# Changes to an antibody Fv against a bacterial DUF3820 family protein

The site on this bacterial DUF3820 family protein poses a mixed chemical problem. Its helices and loops place nonpolar side chains beside charged and polar groups, so a binder has to cover greasy surface while making up for any water it strips from the neighbours. The binder here is an antibody Fv. Every structure and outcome below comes from computational prediction, and none is measured.

Target sequence: MQQPNPEILKELVIAQMPFGKYKGRILCDLPAYYLEWFAAKGFPEGKLGMQLATLYEIKTNGLGEILEGLKKLR

Starting Fv: VH: EVQLVQSGAEVKKPGASVKVSCKASGYTFSAYMIHWVRQAPGQGLEWIGGILSILGLSKYRRKFQGRVTMTADTSTSTVYMELSSLRSEDTAVYYCTRYRRKLGGLPFAYWGQGTLVTVSS VL: DVQVTQSPSSLSASVGDRVTITCRSSQSLLGSNRNKYFSWYLHKPGKAPQLLIYGASNRLSGVPDRFSGSGSGTDFTLTISSLQPEDFATYYCLQNNIKTYTFGQGTKVEIK

The two are predicted to dock like this:
Amino acid sequence: MQQPNPEILKELVIAQMPFGKYKGRILCDLPAYYLEWFAAKGFPEGKLGMQLATLYEIKTNGLGEILEGLKKLR
Amino acid sequence: EVQLVQSGAEVKKPGASVKVSCKASGYTFSAYMIHWVRQAPGQGLEWIGGILSILGLSKYRRKFQGRVTMTADTSTSTVYMELSSLRSEDTAVYYCTRYRRKLGGLPFAYWGQGTLVTVSS
Amino acid sequence: DVQVTQSPSSLSASVGDRVTITCRSSQSLLGSNRNKYFSWYLHKPGKAPQLLIYGASNRLSGVPDRFSGSGSGTDFTLTISSLQPEDFATYYCLQNNIKTYTFGQGTKVEIK
């Protein structure tokens, strides 16, 4: 049985987008439409793709409150 | 190919709990929400809730809040839905389902085969 | 809560008939790309539900072109232009409002 993993969530609120239109922006601050664009075309491979897909799921399913709490703690 | 395979039928008495499993394959399990939908005899489809496996975060229809718990085991690519304080009205076929991201709007494109849960005294 | 009212609840039809099913949401879905949150499903006894239409009007790959969806805002329609024997089933619309999913009550299409 899995519990929320704070380290995974912490990375979403500190890691930066490494390329593209929003290069340098903190991943959790990426706009939803940009994540939707990736969802339509495919997320990158590897860790970045997992991070973006996780953010996509959070934002499109109304789960964003957890991110707001973590942003206050960084 | 995406596949969702559910545990077998259950017969329970009122007041008991039931735990239905849904084993996923053909995709990166932890990165997707898995949702649960049921259909009672003579009734329509009813959404129960969903879980994002990588974070263990769930959302539930208000009607089920307090009676439903969804969990995930990423090592086995399996989600579980547990429904407690069972009533005869909970007799239904329970489906796990996942949307297909490329379609947009999160439509439920992939479905498990269904699990019949019968609650009888 | 958002309510989705589907009509009719049942209908009898013959092979070759044109069939129209409607869903109405209690809240307008007007806004940028709100139609993307509306979909239609086919359900037969003993089988899992099957996605037919997503984004109000887009057929899923492999769905016959006799199925079409239309509508926006609060009113959505599924049309089967020429009913086939395999189309006798129960049909459901689904609205995703981000926090919850709400199915219509279903429309049972029976052979006349």

Residues are numbered sequentially along each chain, not by an antibody scheme. Each design is compared with the parent sequence, meaning the best one so far.

Design 1. Heavy-chain Y99D, in CDR-H3, ranks far worse than the starting sequence. Tyr99 lies against target Glu57 and hydrogen-bonds to both it and target Asn61, whereas aspartate holds no lasting contact. The pose shifts, and the backbone hydrogen bond from heavy-chain Met33 to Glu57 is among the losses. A likely cause is repulsion between the new carboxylate and that glutamate. The change is dropped.

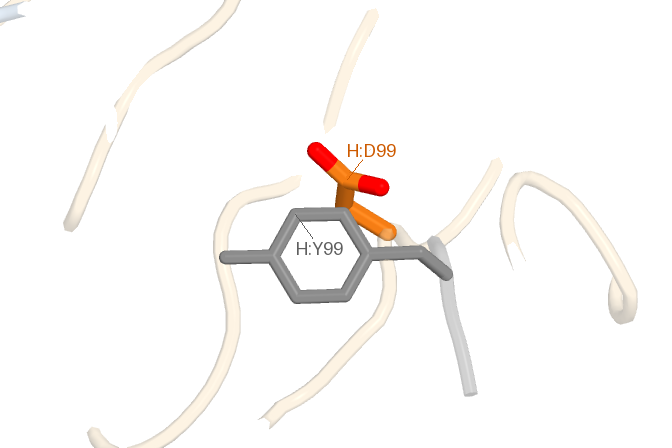
Heavy-chain Y99D, with the old binder overlaid on the new pose, the old side chain gray and the new one orange; target residues, blue in close-ups, are too distant to be drawn here. The close-ups each come from a single predicted structure, whose polar contacts are dashed; the text counts only contacts that most of the models share.

Design 2. Heavy-chain T28V and L57D together are predicted to be very harmful. Position 28, in CDR-H1, only grazes target Met50 with either side chain. In CDR-H2, Leu57 rests on target Leu63 and Ile66, which aspartate hardly reaches. Putting a charge against this nonpolar patch is the more plausible cost, although neither change is tested alone.

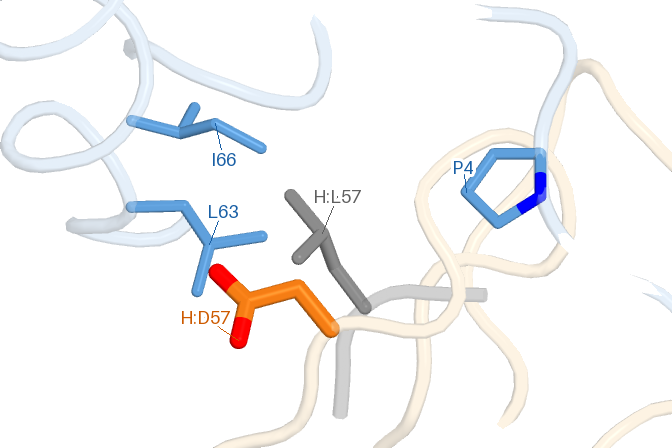
Heavy-chain L57D with target Pro4, Leu63 and Ile66.

Design 3. Heavy-chain L106G, in CDR-H3, is predicted to be harmless, ranking about level with the parent sequence. Leucine covers target Tyr56 and Thr60, and glycine gives up both, which suggests that this packing contributes little overall. With nothing gained, leucine stays.

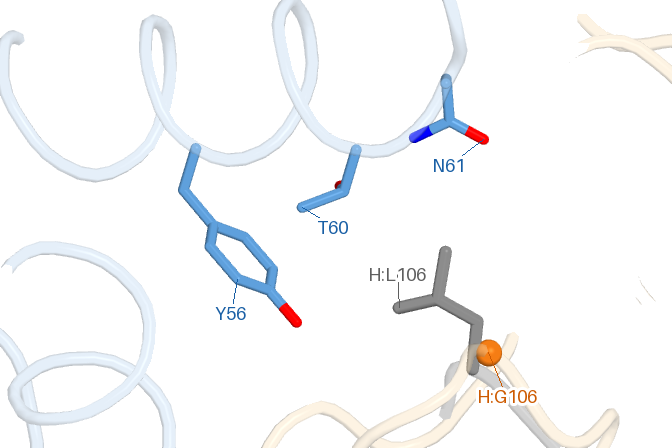
Heavy-chain L106G with target Tyr56, Thr60 and Asn61.

Design 4. At the same position, heavy-chain L106Y gives a poorer predicted binder. Tyrosine keeps the contact with target Thr60 but loses target Tyr56. Glycine loses both without penalty, so missing contact alone is an unlikely explanation. The large, rigid ring may simply fit badly here. Leucine again stays.

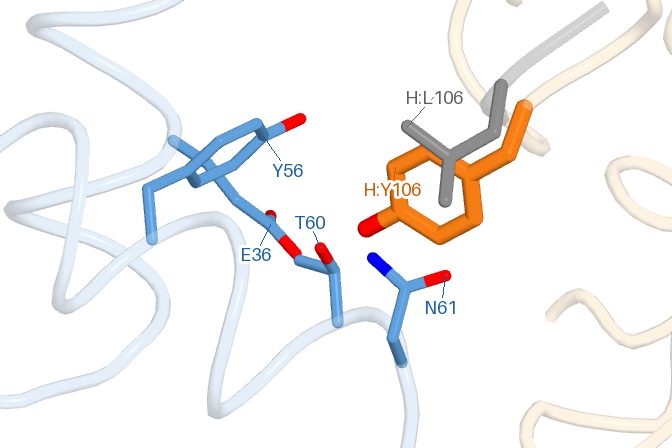
Heavy-chain L106Y with target Glu36, Tyr56, Thr60 and Asn61.

Design 5. Pairing heavy-chain Y99D with light-chain I98R, in CDR-L3, ranks far worse. In the parent sequence both residues meet target Asn61, isoleucine by packing and tyrosine by a hydrogen bond. The variant cannot be placed reliably on the target, so its contacts are unknown. Y99D is already damaging alone, and the arginine does not rescue it.

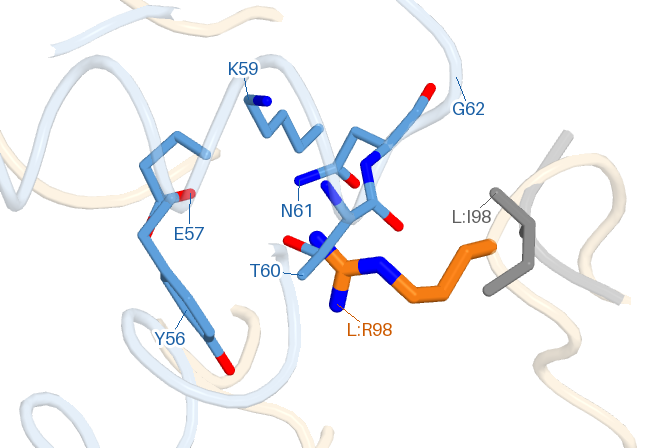
Light-chain I98R, overlaid on the earlier design's pose, with target Tyr56, Glu57, Lys59, Thr60, Asn61 and Gly62.

Design 6. Heavy-chain Y32D and L52K make a much poorer predicted binder. Beforehand, Tyr32 in CDR-H1 brushes target Glu57 and Leu52 in CDR-H2 sits against it. Afterwards there is no trustworthy pose. A lysine near a glutamate looks attractive, but partly burying a charge can cost more than a salt bridge returns, and the new aspartate may repel Glu57. Either change could be responsible, and neither is kept.

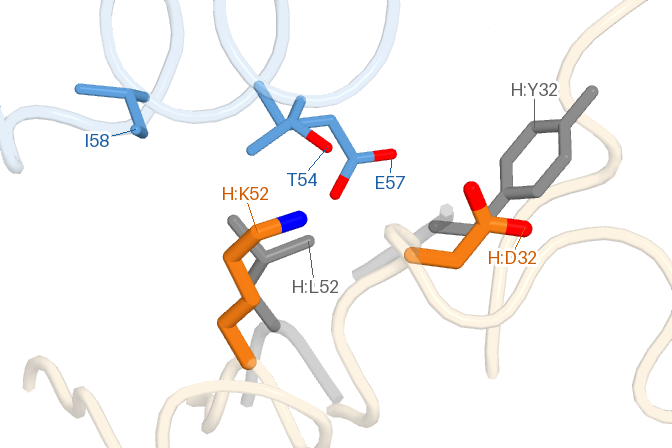
Heavy-chain L52K and Y32D with target Thr54, Glu57 and Ile58.

Design 7. Light-chain K99Q and Y101R, both in CDR-L3, rank better. Neither original residue engages the target consistently. Now Gln99 just reaches target Gly62, and Arg101 hydrogen-bonds to target Asn61. The heavy chain adjusts too: its His35 gains a hydrogen bond to Asn61, its Leu52 picks up target Leu63, and its Lys59 trades packing and a backbone hydrogen bond at Asn61 for a bond to the Gly62 backbone. A long hydrogen-bond donor plausibly suits the oxygen atoms of this target loop, but the credit belongs to the pair. Both changes enter the parent sequence.

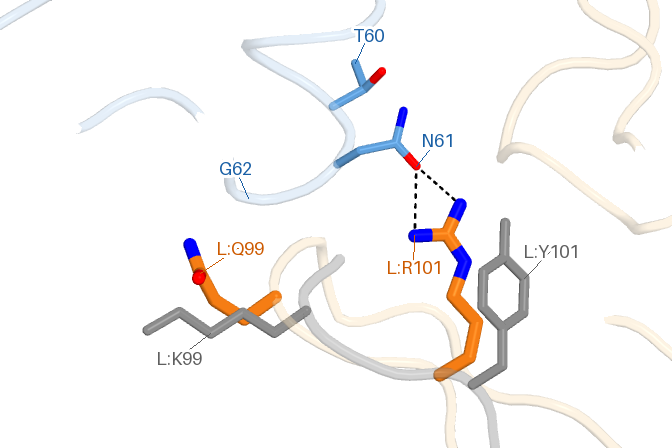
Light-chain Y101R and K99Q with target Thr60, Asn61 and Gly62.

Design 8. With heavy-chain A31K and I54S, the Fv ranks far worse. In the parent sequence, Ala31 in CDR-H1 skims target Met50, Ala53 and Glu57, while Ile54 in CDR-H2 nestles against target Ile8, Met50 and Thr54. The variant has no dependable pose. Both changes bring polar groups to a largely nonpolar surface, a probable mismatch, though their effects cannot be separated. Both are discarded.

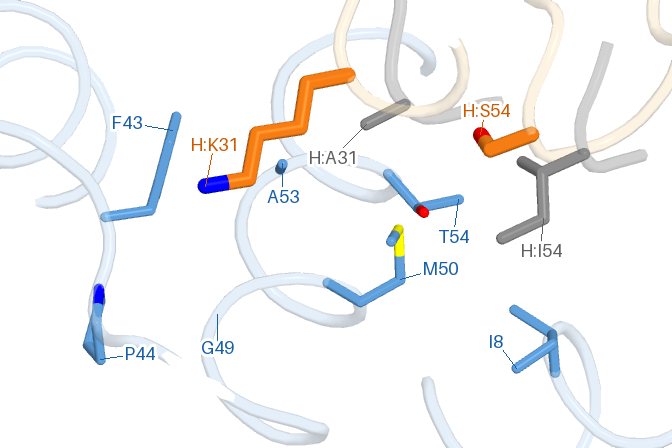
Heavy-chain I54S and A31K, overlaid on the earlier design's pose, with target residues including Ile8, Met50, Ala53 and Thr54.

Design 9. Heavy-chain A31L is predicted to be helpful. Where alanine scarcely reaches the helix, leucine settles onto target Met50 and Ala53, probably filling spare space and burying more nonpolar surface. The design improves even though heavy-chain Tyr99 loses its hydrogen bond to target Asn61. Leu31 is carried forward.

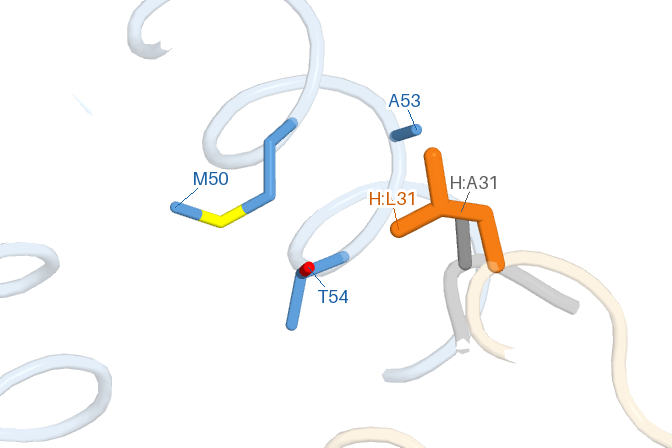
Heavy-chain A31L with target Met50, Ala53 and Thr54.

Design 10. Heavy-chain M33T, in CDR-H1, ranks worse. Threonine preserves methionine's backbone hydrogen bond to target Glu57 and its contact with target Asn61. It adds packing and a further hydrogen bond at Glu57, and heavy-chain Tyr99 regains its bond to Asn61. These contacts do not explain the decline, and they show that extra hydrogen bonds need not improve a design. Met33 stays.

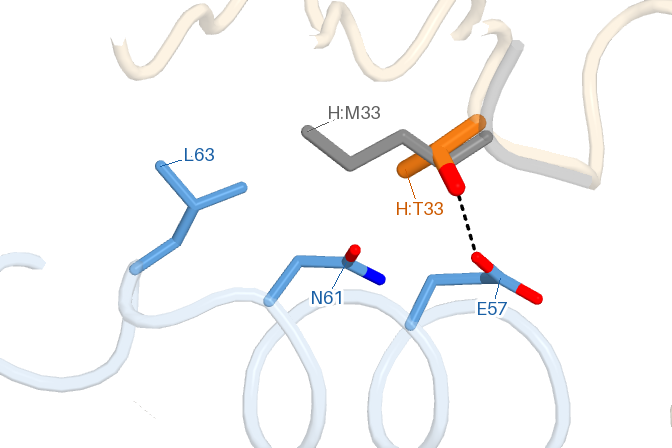
Heavy-chain M33T with target Glu57, Asn61 and Leu63.

Design 11. Combining heavy-chain L106P with light-chain R101E is predicted to be strongly harmful. The leucine's packing against target Tyr56 and Thr60 disappears, as does the arginine's hydrogen bond, which in this parent sequence goes to the Thr60 backbone. Neither replacement keeps hold of the target. The Fv shifts, making some new contacts but separating heavy-chain Met33, His35 and Ile54 from their respective target partners Glu57, Asn61 and Ile8. Since glycine is tolerated at heavy-chain 106, suspicion falls on the charge reversal or on proline constraining the loop. The parent sequence stands.

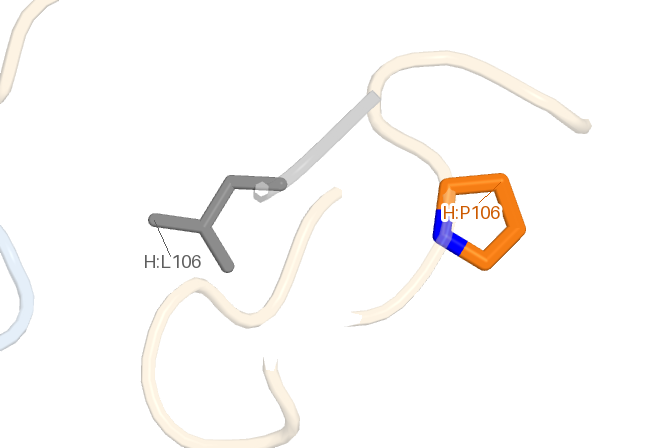
Heavy-chain L106P, with the old binder overlaid on the new pose and no target residue near enough to draw.

Design 12. Heavy-chain S53P and Y99T yield a better predicted binder. Position 53, in CDR-H2, has no persistent target contact before or after. Tyr99 by now only brushes target Asn61, and threonine makes no stable contact, so the interface offers no clear explanation. Proline may stiffen its loop, or the smaller threonine may relieve crowding. The ring is evidently dispensable in this background, which fits the idea that charge is the trouble with Y99D. Both changes join the parent sequence.

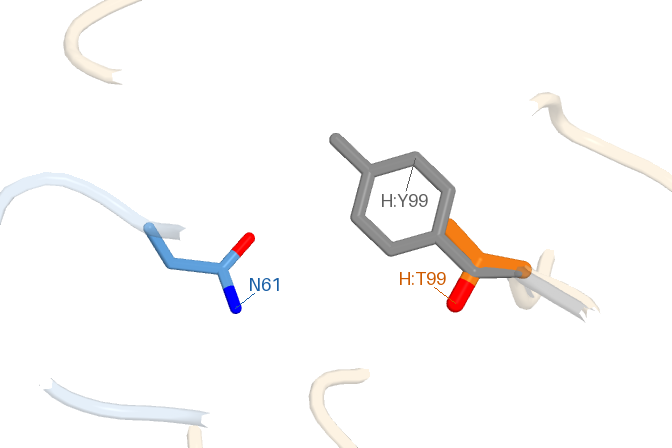
Heavy-chain Y99T with target Asn61.

Design 13. Heavy-chain L31H with light-chain I98H ranks worse. Heavy-chain His31 keeps target Met50 but lets go of target Ala53. Light-chain His98 retains the packing at target Thr60 and the backbone-to-backbone hydrogen bond with target Gly62, and adds a similar bond with target Asn61. Elsewhere, light-chain Asn33 bonds to target Glu36 and heavy-chain Thr74 leans on target Gln2. Poorer nonpolar fit at position 31 may outweigh these gains, but the pair leaves that open. Neither change is kept.

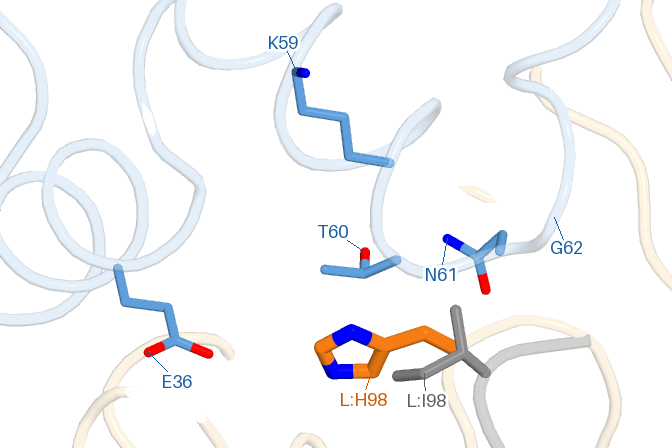
Light-chain I98H with target Glu36, Lys59, Thr60, Asn61 and Gly62.

Design 14. Heavy-chain L31Y and L52R are predicted to be very harmful together. In the parent sequence, Leu31 covers target Met50 and Ala53, and Leu52 lies across target Glu57 and Leu63. No credible pose emerges for the variant. As in design 6, a positive charge at 52 accompanies a steep fall, although the bulky tyrosine could also be to blame. Both leucines stay.

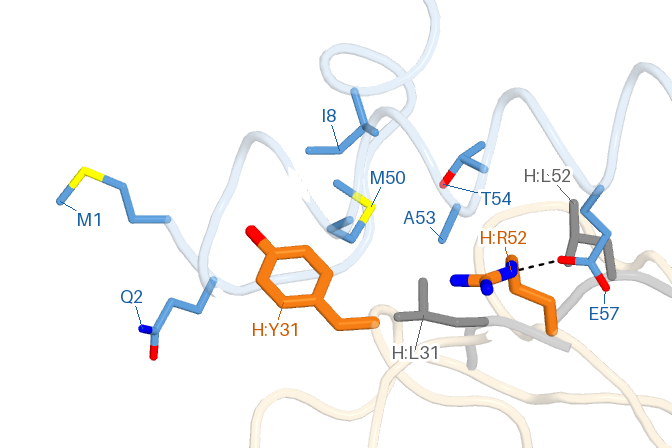
Heavy-chain L52R and L31Y with target residues including Ile8, Met50, Ala53, Thr54 and Glu57.

Design 15. Heavy-chain L31N and L52Y produce a far poorer predicted binder. Asn31 gives up target Met50 and Ala53 and only grazes target Glu57. Tyr52 keeps leucine's partners and adds target Thr54. However, heavy-chain Lys59 loses its bond to the target Gly62 backbone, and heavy-chain Arg101 leaves target Ala39 and Phe43 while gaining packing on Glu57. Lost nonpolar contact at 31 and crowding at 52 are both reasonable explanations. The changes are dropped.

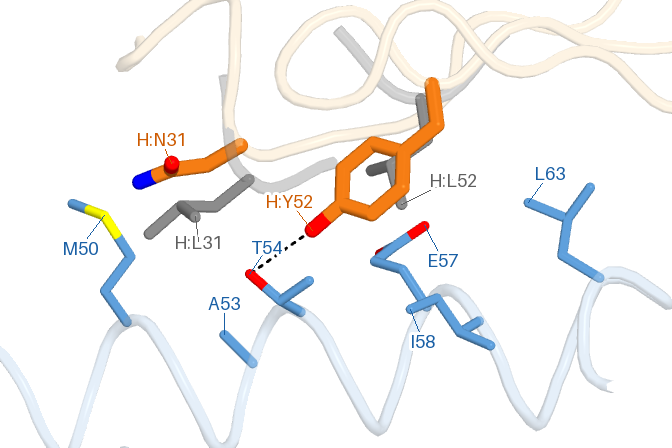
Heavy-chain L52Y and L31N with target Met50, Ala53, Thr54, Glu57, Ile58 and Leu63.

The best overall is design 12, which carries heavy-chain A31L, S53P and Y99T and light-chain K99Q and Y101R. It ranks far better than the start, and its interface is predicted with confidence.

Final Fv: VH: EVQLVQSGAEVKKPGASVKVSCKASGYTFSLYMIHWVRQAPGQGLEWIGGILPILGLSKYRRKFQGRVTMTADTSTSTVYMELSSLRSEDTAVYYCTRTRRKLGGLPFAYWGQGTLVTVSS VL: DVQVTQSPSSLSASVGDRVTITCRSSQSLLGSNRNKYFSWYLHKPGKAPQLLIYGASNRLSGVPDRFSGSGSGTDFTLTISSLQPEDFATYYCLQNNIQTRTFGQGTKVEIK

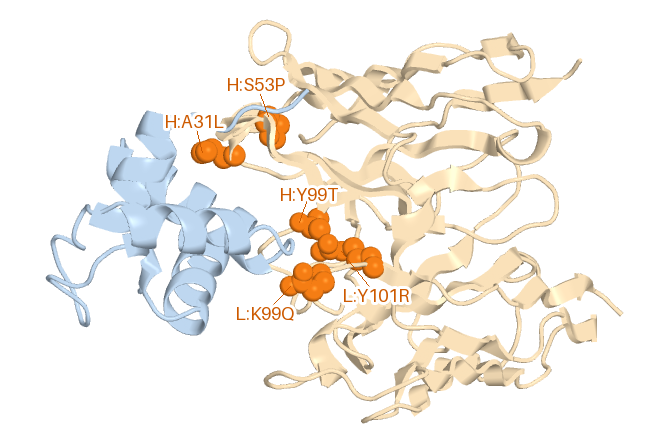
The final complex, with the target pale blue, the binder pale orange and the side chains that differ from the start as orange spheres.

On this target's nonpolar surface, the predictions favor aliphatic side chains. Heavy-chain Leu31 against target Met50 and Ala53 is the one gain traced to a single change. Heavy-chain Leu52, Ile54, Leu55 and Leu57 extend the cover over target Ile8, Leu9, Thr54, Ile58, Leu63 and Ile66, though Leu55 is never varied.

Around the polar groups, they favor hydrogen-bond donors and well-placed positive charge. Target Glu57 accepts a backbone hydrogen bond from heavy-chain Met33 and forms a salt bridge with heavy-chain Arg101, another unvaried residue, which also lies against target Ala39, Phe43 and Tyr56. Heavy-chain His35 and light-chain Arg101 bond to target Asn61, while heavy-chain Lys59 and the backbone of light-chain Ile98 hold target Gly62.

The predictions disfavor aspartate at heavy-chain 99, threonine at heavy-chain 33 and tyrosine at heavy-chain 106, where glycine is tolerated. Less certainly, because the evidence comes from paired changes, they argue against polar or charged residues at heavy-chain 31, 54 and 57, charge or extra bulk at heavy-chain 52, and an acid at light-chain 101.